Scientist: The target is a DUF6894 domain-containing protein from Alphaproteobacteria, possibly just one domain of it.

Its sequence is: MPLYYFHLRDGIDVLLDPEGRELDSHEAIVTATLVEARGLLGAEVRTGQLDLDQMIDVEDEAGAVVHRLRFADALTIVWPTPQPG

The starting design, a 94-residue minibinder, is: KENYIRYFPNLGIEITTRNMRIVLKAGLRKAKESGLTESDLDMYYFEKYDEDDDNVYLLAELIFKSGDIVIAYFKIDKETGDADVFDVKFFRNQ

Predicted starting complex, target first:
């Protein structure tokens, strides 16, 4: 199976994926990217911060970007309805 | 240039790529408060310092080219494998 690297971009900071994942379809890449983004966001929420200004670039072994996911596109925020006080 | 990423597979616990990123990102965000970015990073390492029934406790020491240091303290839940960064400290090189 082809190997894909899920690099995290946080502004000018880039955290490269040193291991990669073997995946056999574009659908698997999209799903894995969503899972990774949501995993990182979930951990971040425990610190009291949710920074949606991040993205994952998925590269193949040749270094070509085959998929990109902005963290803002990885989730939906549901705000509370105003309550009578 | 590319940052060099080290991890220590002989810690007695595996540091997954996701957990590594959670920890490094927390450290780099702390460093950014002082004007340091990932490109300023010289090296980093992980060190286990404690363990109880539920968690393994580790630190990540990020050493910058300036000699400045960030230490991120984290724990890995033995049941879930999830990392939780609970403290991050910055040390200015004098």
């Amino acid at each position: 199976m082809p190997l894909y690297y899920f690099h995290l971009r946080d502004g000018i900071d880039v955290l490269l994926d040193p291991e990669g994942r073997e995946l056999d379809s574009h659908e698997a890449i999209v799903t894995a990217t969503l899972v990774e983004a949501r995993g990182l966001l979930g951990a971040e929420v425990r610190t009291g911060q949710l920074d949606l200004d991040q993205m994952i670039d998925v590269e193949d072994e040749a270094g070509a970007v085959v998929h990109r996911l902005r963290f803002a596109d990885a989730l939906t925020i549901v705000w509370p309805t105003p309550q009578p006080g | 240039k590319e940052n060099y990423i080290r991890y220590f597979p002989n810690l007695g616990i595996e540091i997954t790529t996701r957990n590594m990123r959670i920890v490094l990102k927390a450290g780099l965000r702390k460093a950014k408060e002082s004007g340091l970015t990932e490109s300023d990073l010289d090296m980093y390492y992980f060190e286990k310092y404690d363990e109880d029934d539920d968690n393994v406790y580790l630190l990540a020491e990020l050493i910058f080219k300036s000699g400045d240091i960030v230490i991120a303290y984290f724990k890995i839940d033995k049941e879930t494998g999830d990392a939780d960064v609970f403290d991050v400290k910055f040390f200015r090189n004098q």

What does the site look like?

Colleague: It spans target strands bearing Leu8, Asp10, Asp13 and Leu15, a loop from Leu16 to Glu19, and a helical face with Glu36, Leu40, Ala43 and Glu44. All structures and binding effects here are computed predictions, not measurements.

Scientist: Call the best design so far the parent. What do Arg18Lys and Leu24Ile, in the binder's first helix, do together?

Colleague: They make a poorer predicted binder. Both edits are conservative, but neither parent nor mutant can be placed reliably on the target, so contacts offer no explanation.

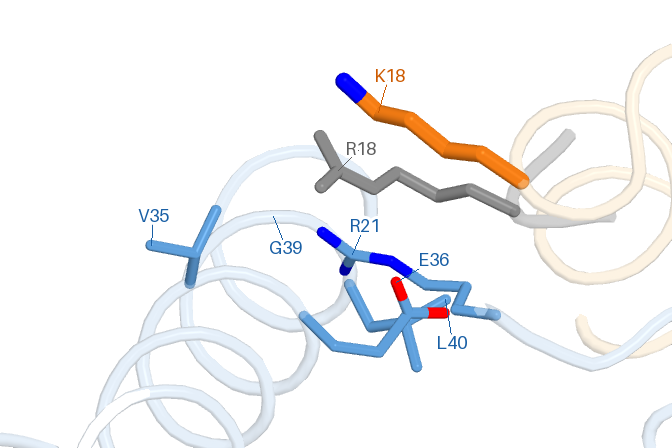
Arg18Lys is shown with the old side chain gray, the new one orange, and target residues, including Glu36 and Leu40, blue. In every panel, a dashed line is a polar contact in that particular model; the text follows the consensus of the predictions, so the two can differ.

Scientist: And Ile22Val, in the same helix?

Colleague: Predicted binding is about unchanged, so Ile22 stays. The smaller valine rests against target Ala43, though the parent's uncertain placement prevents a comparison.

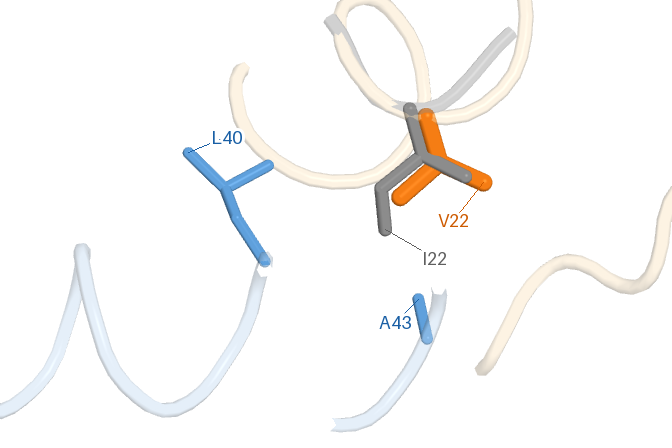
Ile22Val is shown with target Leu40 and Ala43.

Scientist: What about Arg29Gln, farther along?

Colleague: The calculation disfavors it. It removes a positive charge, which might matter against an acidic site, but there is no dependable geometry to confirm that.

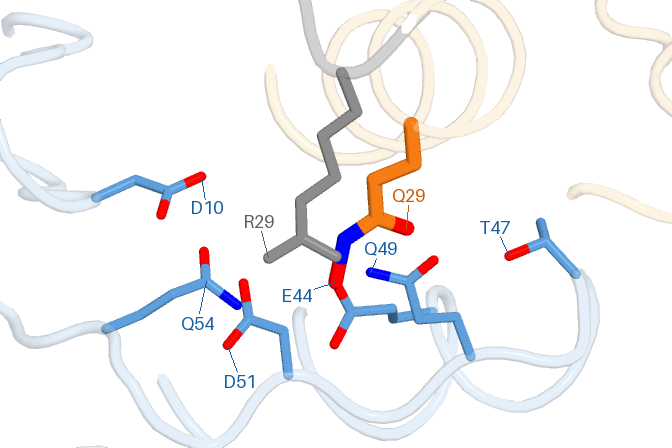
Arg29Gln appears with target Asp10, Glu44 and Asp51.

Scientist: Suppose Arg18Asn comes with Lys25His?

Colleague: That mutant is predicted to bind more weakly. Long, basic helix residues become shorter and largely neutral. The binding arrangement remains uncertain, as does each edit's share.

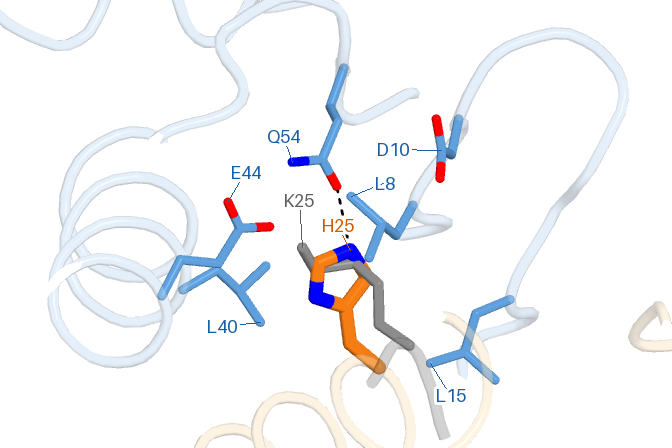
Lys25His is drawn with target Asp10, Glu44 and Gln54.

Scientist: How about Arg21Val with Leu28Phe?

Colleague: The predicted effect is negative. The helix becomes more hydrophobic without finding a definite position on the target.

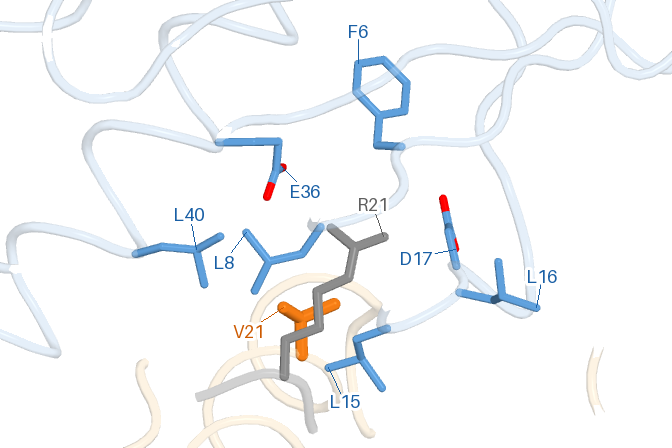
Arg21Val is shown with target Leu8, Leu15 and Leu40.

Scientist: And Arg29Leu?

Colleague: It is a poorer predicted binder than the parent. Polar glutamine and nonpolar leucine both fall short here, suggesting that the charge matters, although neither model gives trustworthy contacts.

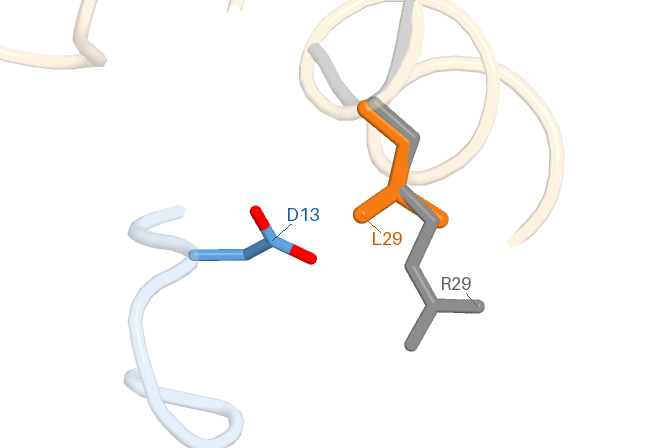
Arg29Leu is shown with target Asp13, the old binder overlaid on the new pose.

Scientist: What happens with Leu24Gln and Lys25Asn?

Colleague: The pair is disfavored by the calculation. Amides replace a hydrophobic residue and its charged neighbor, but with the placement unresolved I cannot assign a cause.

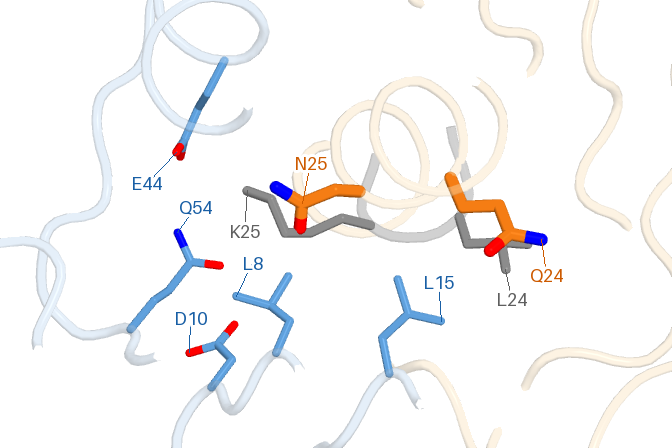
Leu24Gln and Lys25Asn appear with target Asp10, Leu15 and Glu44.

Scientist: What does Arg18Met do?

Colleague: It is predicted to bind more weakly. Methionine keeps much of arginine's length but none of its charge. That may be the cause, though again neither complex is modelled firmly enough to tell.

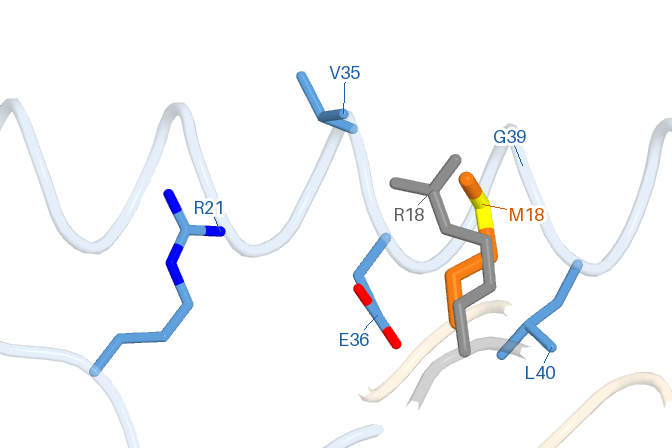
Arg18Met is shown with target Glu36, Gly39 and Leu40.

Scientist: What about Arg21His?

Colleague: This mutant is predicted to bind far more tightly and becomes the parent. Where the placement of the helix was uncertain, it is now well defined. Binder His21 lies against target Leu8 and Leu15 and hydrogen-bonds to the backbone of Leu15 and Leu16. A compact ring with polar nitrogens plausibly suits a spot where hydrophobic side chains adjoin exposed backbone. Arginine is much longer, and valine's side chain cannot make such bonds.

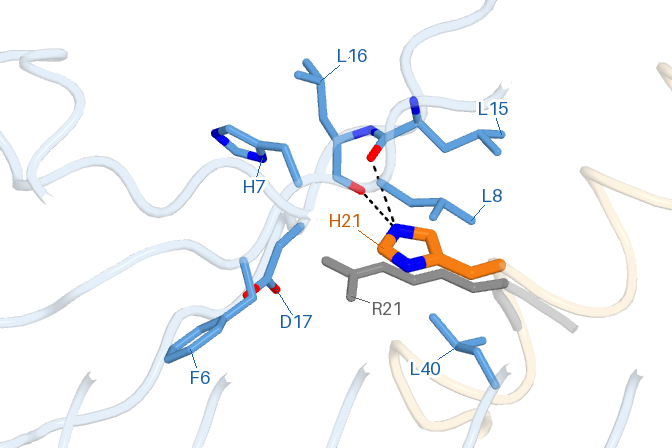
Arg21His is drawn with target Leu8, Leu15 and Leu16.

Scientist: With His21 in place, how does Arg18Ser fare?

Colleague: It is a far poorer predicted binder. In the parent, binder Arg18 stretches across target Glu36, Gly39 and Leu40 and forms a salt bridge with Glu36. Serine offers only a hydrogen bond to that glutamate. Elsewhere, binder His21 gains a hydrogen bond to target Glu36, and binder Asp84 a salt bridge with target Arg46, but these apparently cannot replace arginine's combination of reach and charge.

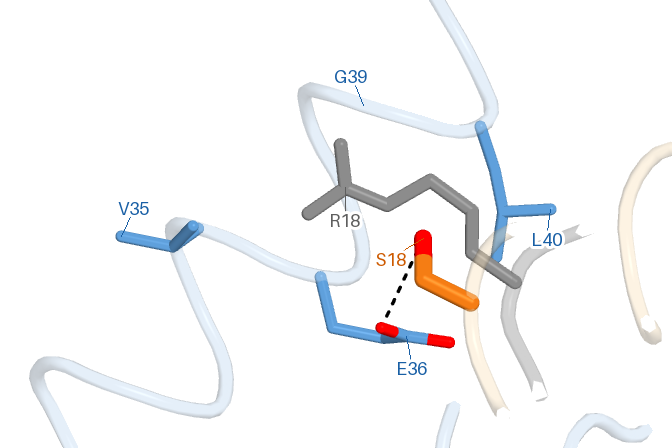
Arg18Ser appears with target Glu36, Gly39 and Leu40.

Scientist: And Arg18Ile together with Arg29Leu?

Colleague: The calculation strongly disfavors them. The parent's Arg18 pairs with target Glu36, while its Arg29 forms salt bridges with target Asp10, Glu44 and Asp51. With both made nonpolar, the mutant has no reliable placement. It has probably lost electrostatic anchors at separate points along the helix, though their contributions cannot be separated here.

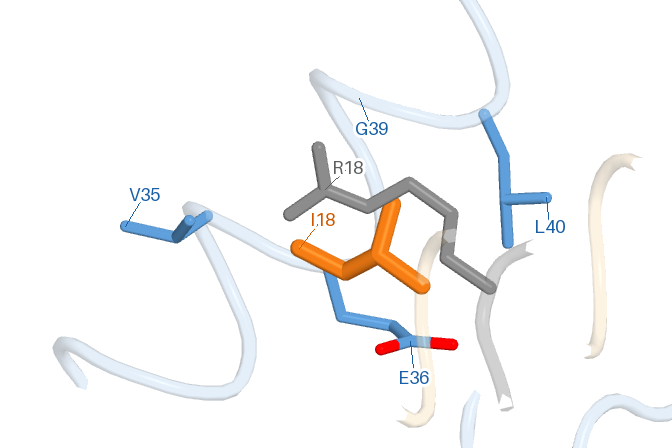
Arg18Ile is shown with target Val35, Glu36, Gly39 and Leu40.

Scientist: What about Lys25Phe in the helix, with Glu38Met in a binder loop?

Colleague: The predicted effect is large and negative. Binder Lys25 lies along target Asp10, forms a salt bridge with Glu44 and hydrogen-bonds to Gln54. Binder Glu38 touches target Asp13 and bonds to it through its own backbone. The mutant's position on the target becomes uncertain. An aromatic ring seems a poor match for lysine's polar surroundings, but the methionine may contribute too.

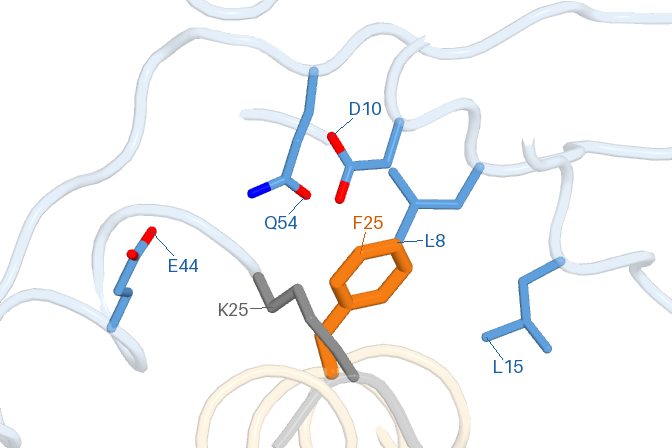
Lys25Phe is drawn with target Asp10, Glu44 and Gln54.

Scientist: How do Leu24Ile and Lys32Arg, both in the first helix, compare with the parent?

Colleague: They give a better predicted binder, and both are carried forward. Position 24 contacts target Leu15 with either side chain. At position 32, lysine forms a salt bridge with target Asp13; arginine keeps it, adds another with Asp10 and hydrogen-bonds to the Asp10 backbone. Its broad guanidinium group can serve several partners at once, which is a plausible source of the gain, although neither edit is seen alone.

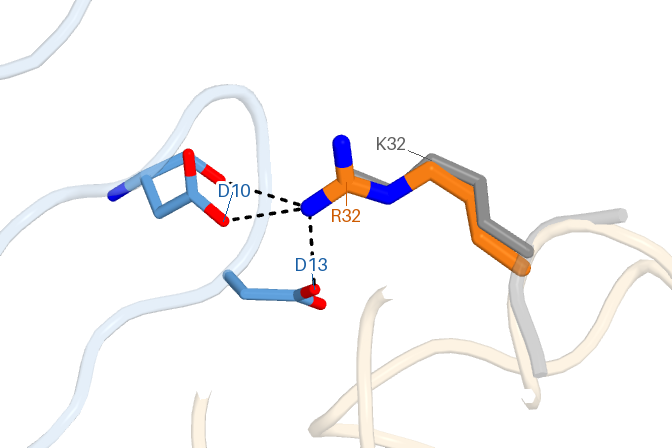
Lys32Arg appears with target Asp10 and Asp13.

Scientist: Suppose Lys25Arg is combined with Arg29Phe?

Colleague: That mutant is predicted to bind far more weakly. Binder Arg25 still hydrogen-bonds to target Gln54, but pairs with Asp10 and Asp51 instead of Glu44. Binder Phe29 leans on target Gln49 and makes none of Arg29's salt bridges. Binder Arg32 also loses its bond to the target Asp10 backbone while picking up contact with Ile12. My inference is that one basic residue cannot cover an acidic cluster that Lys25 and Arg29 serve together.

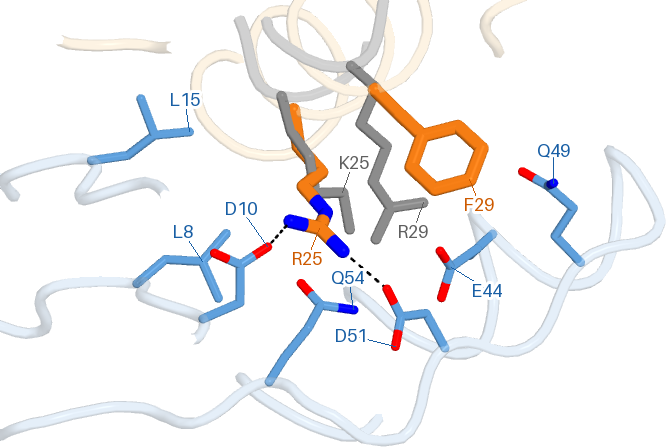
Lys25Arg and Arg29Phe are shown with target Asp10, Glu44, Gln49, Asp51 and Gln54.

Scientist: What does His21Arg do in this parent?

Colleague: The calculation disfavors the return to arginine. It keeps contact with target Leu8, reaches Leu40 and the Phe6 backbone, and forms salt bridges with Asp17 and Glu36. However, histidine's contact with target Leu15 and its bonds to the Leu15 and Leu16 backbone disappear, and binder Thr17 lets go of target Asp17. A close approach of like charges, binder Glu14 and target Glu19, is relieved as well, yet the histidine arrangement seems worth more than these electrostatic gains.

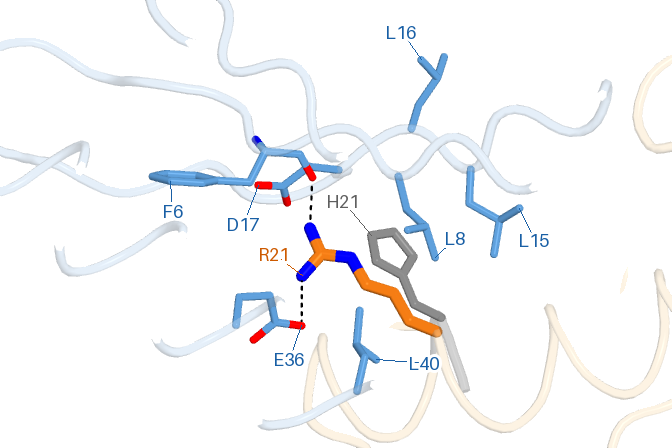
His21Arg is drawn with target Phe6, Leu8, Leu15, Asp17 and Glu36.

Scientist: And Leu28Phe on its own?

Colleague: It is a poorer predicted binder. Either side chain projects from the helix onto target Asp13 and Leu15, so the contacts do not explain the difference. The larger, stiffer ring may simply fit less comfortably.

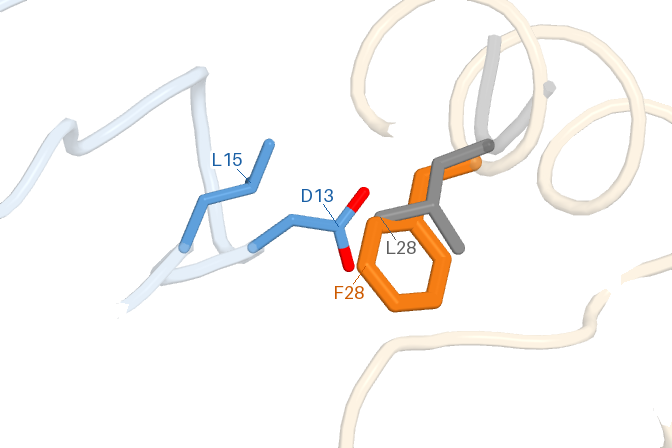
Leu28Phe appears with target Asp13 and Leu15.

Scientist: What about Lys25Gln with Glu38Thr?

Colleague: The predicted effect is strongly negative. Binder Gln25 stays against target Asp10 and hydrogen-bonds to it and to Gln54, but the salt bridge with Glu44 is gone. Binder Thr38 keeps the loop's hold on target Asp13 and adds hydrogen bonds to Asp13 and the Val14 backbone, while losing its packing against Val14. The missing charge at position 25 is a likely cause, though threonine cannot be ruled out.

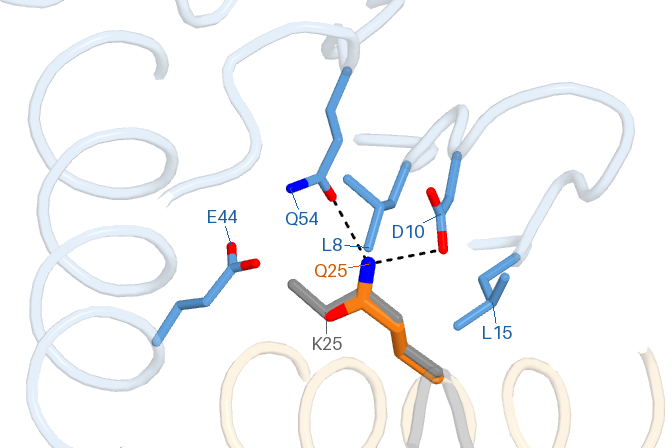
Lys25Gln is shown with target Asp10, Glu44 and Gln54.

Scientist: How about Arg6Pro, in the binder's first strand, with Glu38Ser?

Colleague: This mutant is predicted to bind more tightly, and both edits are kept. Binder Arg6 only grazes target Leu16 and Pro18, whereas proline settles against Pro18. Binder Ser38 preserves glutamate's contacts with target Asp13 and Val14 and adds a hydrogen bond to the Val14 backbone. Binder Glu2 now touches target Val14, and binder Tyr4 bonds to the backbone of Val14 and Leu16, although His21 loses its own bond to Leu16. A closer fit along this stretch may help, as may removing a negative charge beside Asp13, but the credit belongs to the pair.

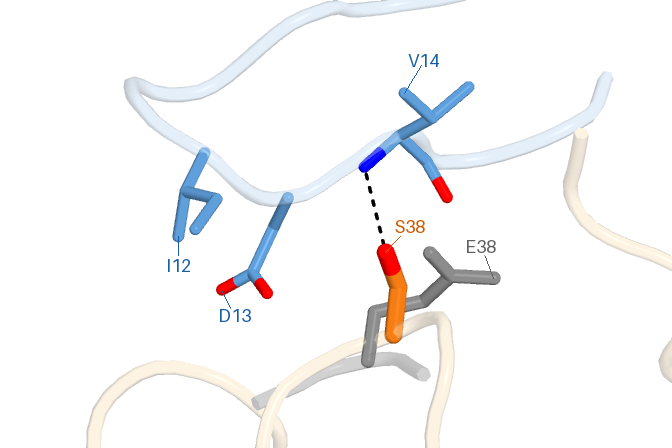
Glu38Ser is drawn with target Ile12, Asp13 and Val14.

Scientist: Which design is best overall?

Colleague: That last mutant, which carries Arg6Pro, Arg21His, Leu24Ile, Lys32Arg and Glu38Ser. It is a far better predicted binder than the start, and its interface is modelled with confidence.

Its sequence is: KENYIPYFPNLGIEITTRNMHIVIKAGLRKARESGLTSSDLDMYYFEKYDEDDDNVYLLAELIFKSGDIVIAYFKIDKETGDADVFDVKFFRNQ

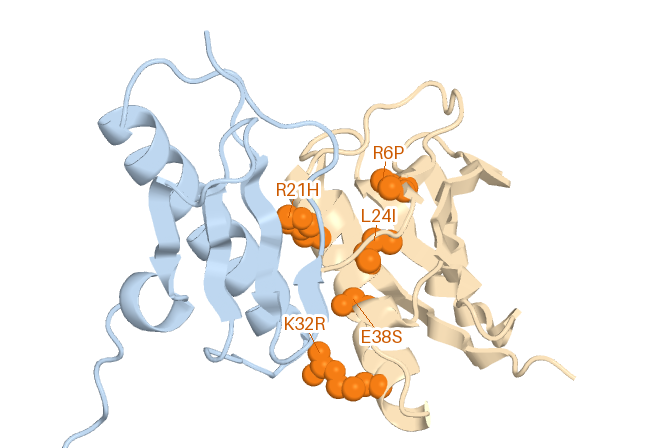
The whole final complex is shown with the target pale blue, the binder pale orange, and side chains that differ from the start as orange spheres.

Scientist: So what does this target want from a binder?

Colleague: The predictions favor a helix that meets the target's leucines with compact side chains and its acids with long, basic ones. Histidine at binder position 21 has the clearest support, combining contact with target Leu8 and Leu15 with a backbone hydrogen bond. Around it, aliphatic residues at 22, 24 and 28 cover target Leu40, Ala43 and Leu15, with valine tolerated at 22.

For the charged contacts, they favor binder Arg18 against target Glu36, Lys25 against Glu44, Arg29 among Asp10, Glu44 and Asp51, and Arg32 between Asp10 and Asp13. Outside the helix, binder Pro6 and Ser38 are favored together, beside target Pro18 and the strand holding Asp13 and Val14.

The predictions argue against neutral replacements at 18 or 29, arginine at 21 and phenylalanine at 28. Every mutant that replaces Lys25 is also disfavored, though each carries a second edit. Extra salt bridges or hydrogen bonds are no guarantee of tighter predicted binding when they come at the cost of these contacts.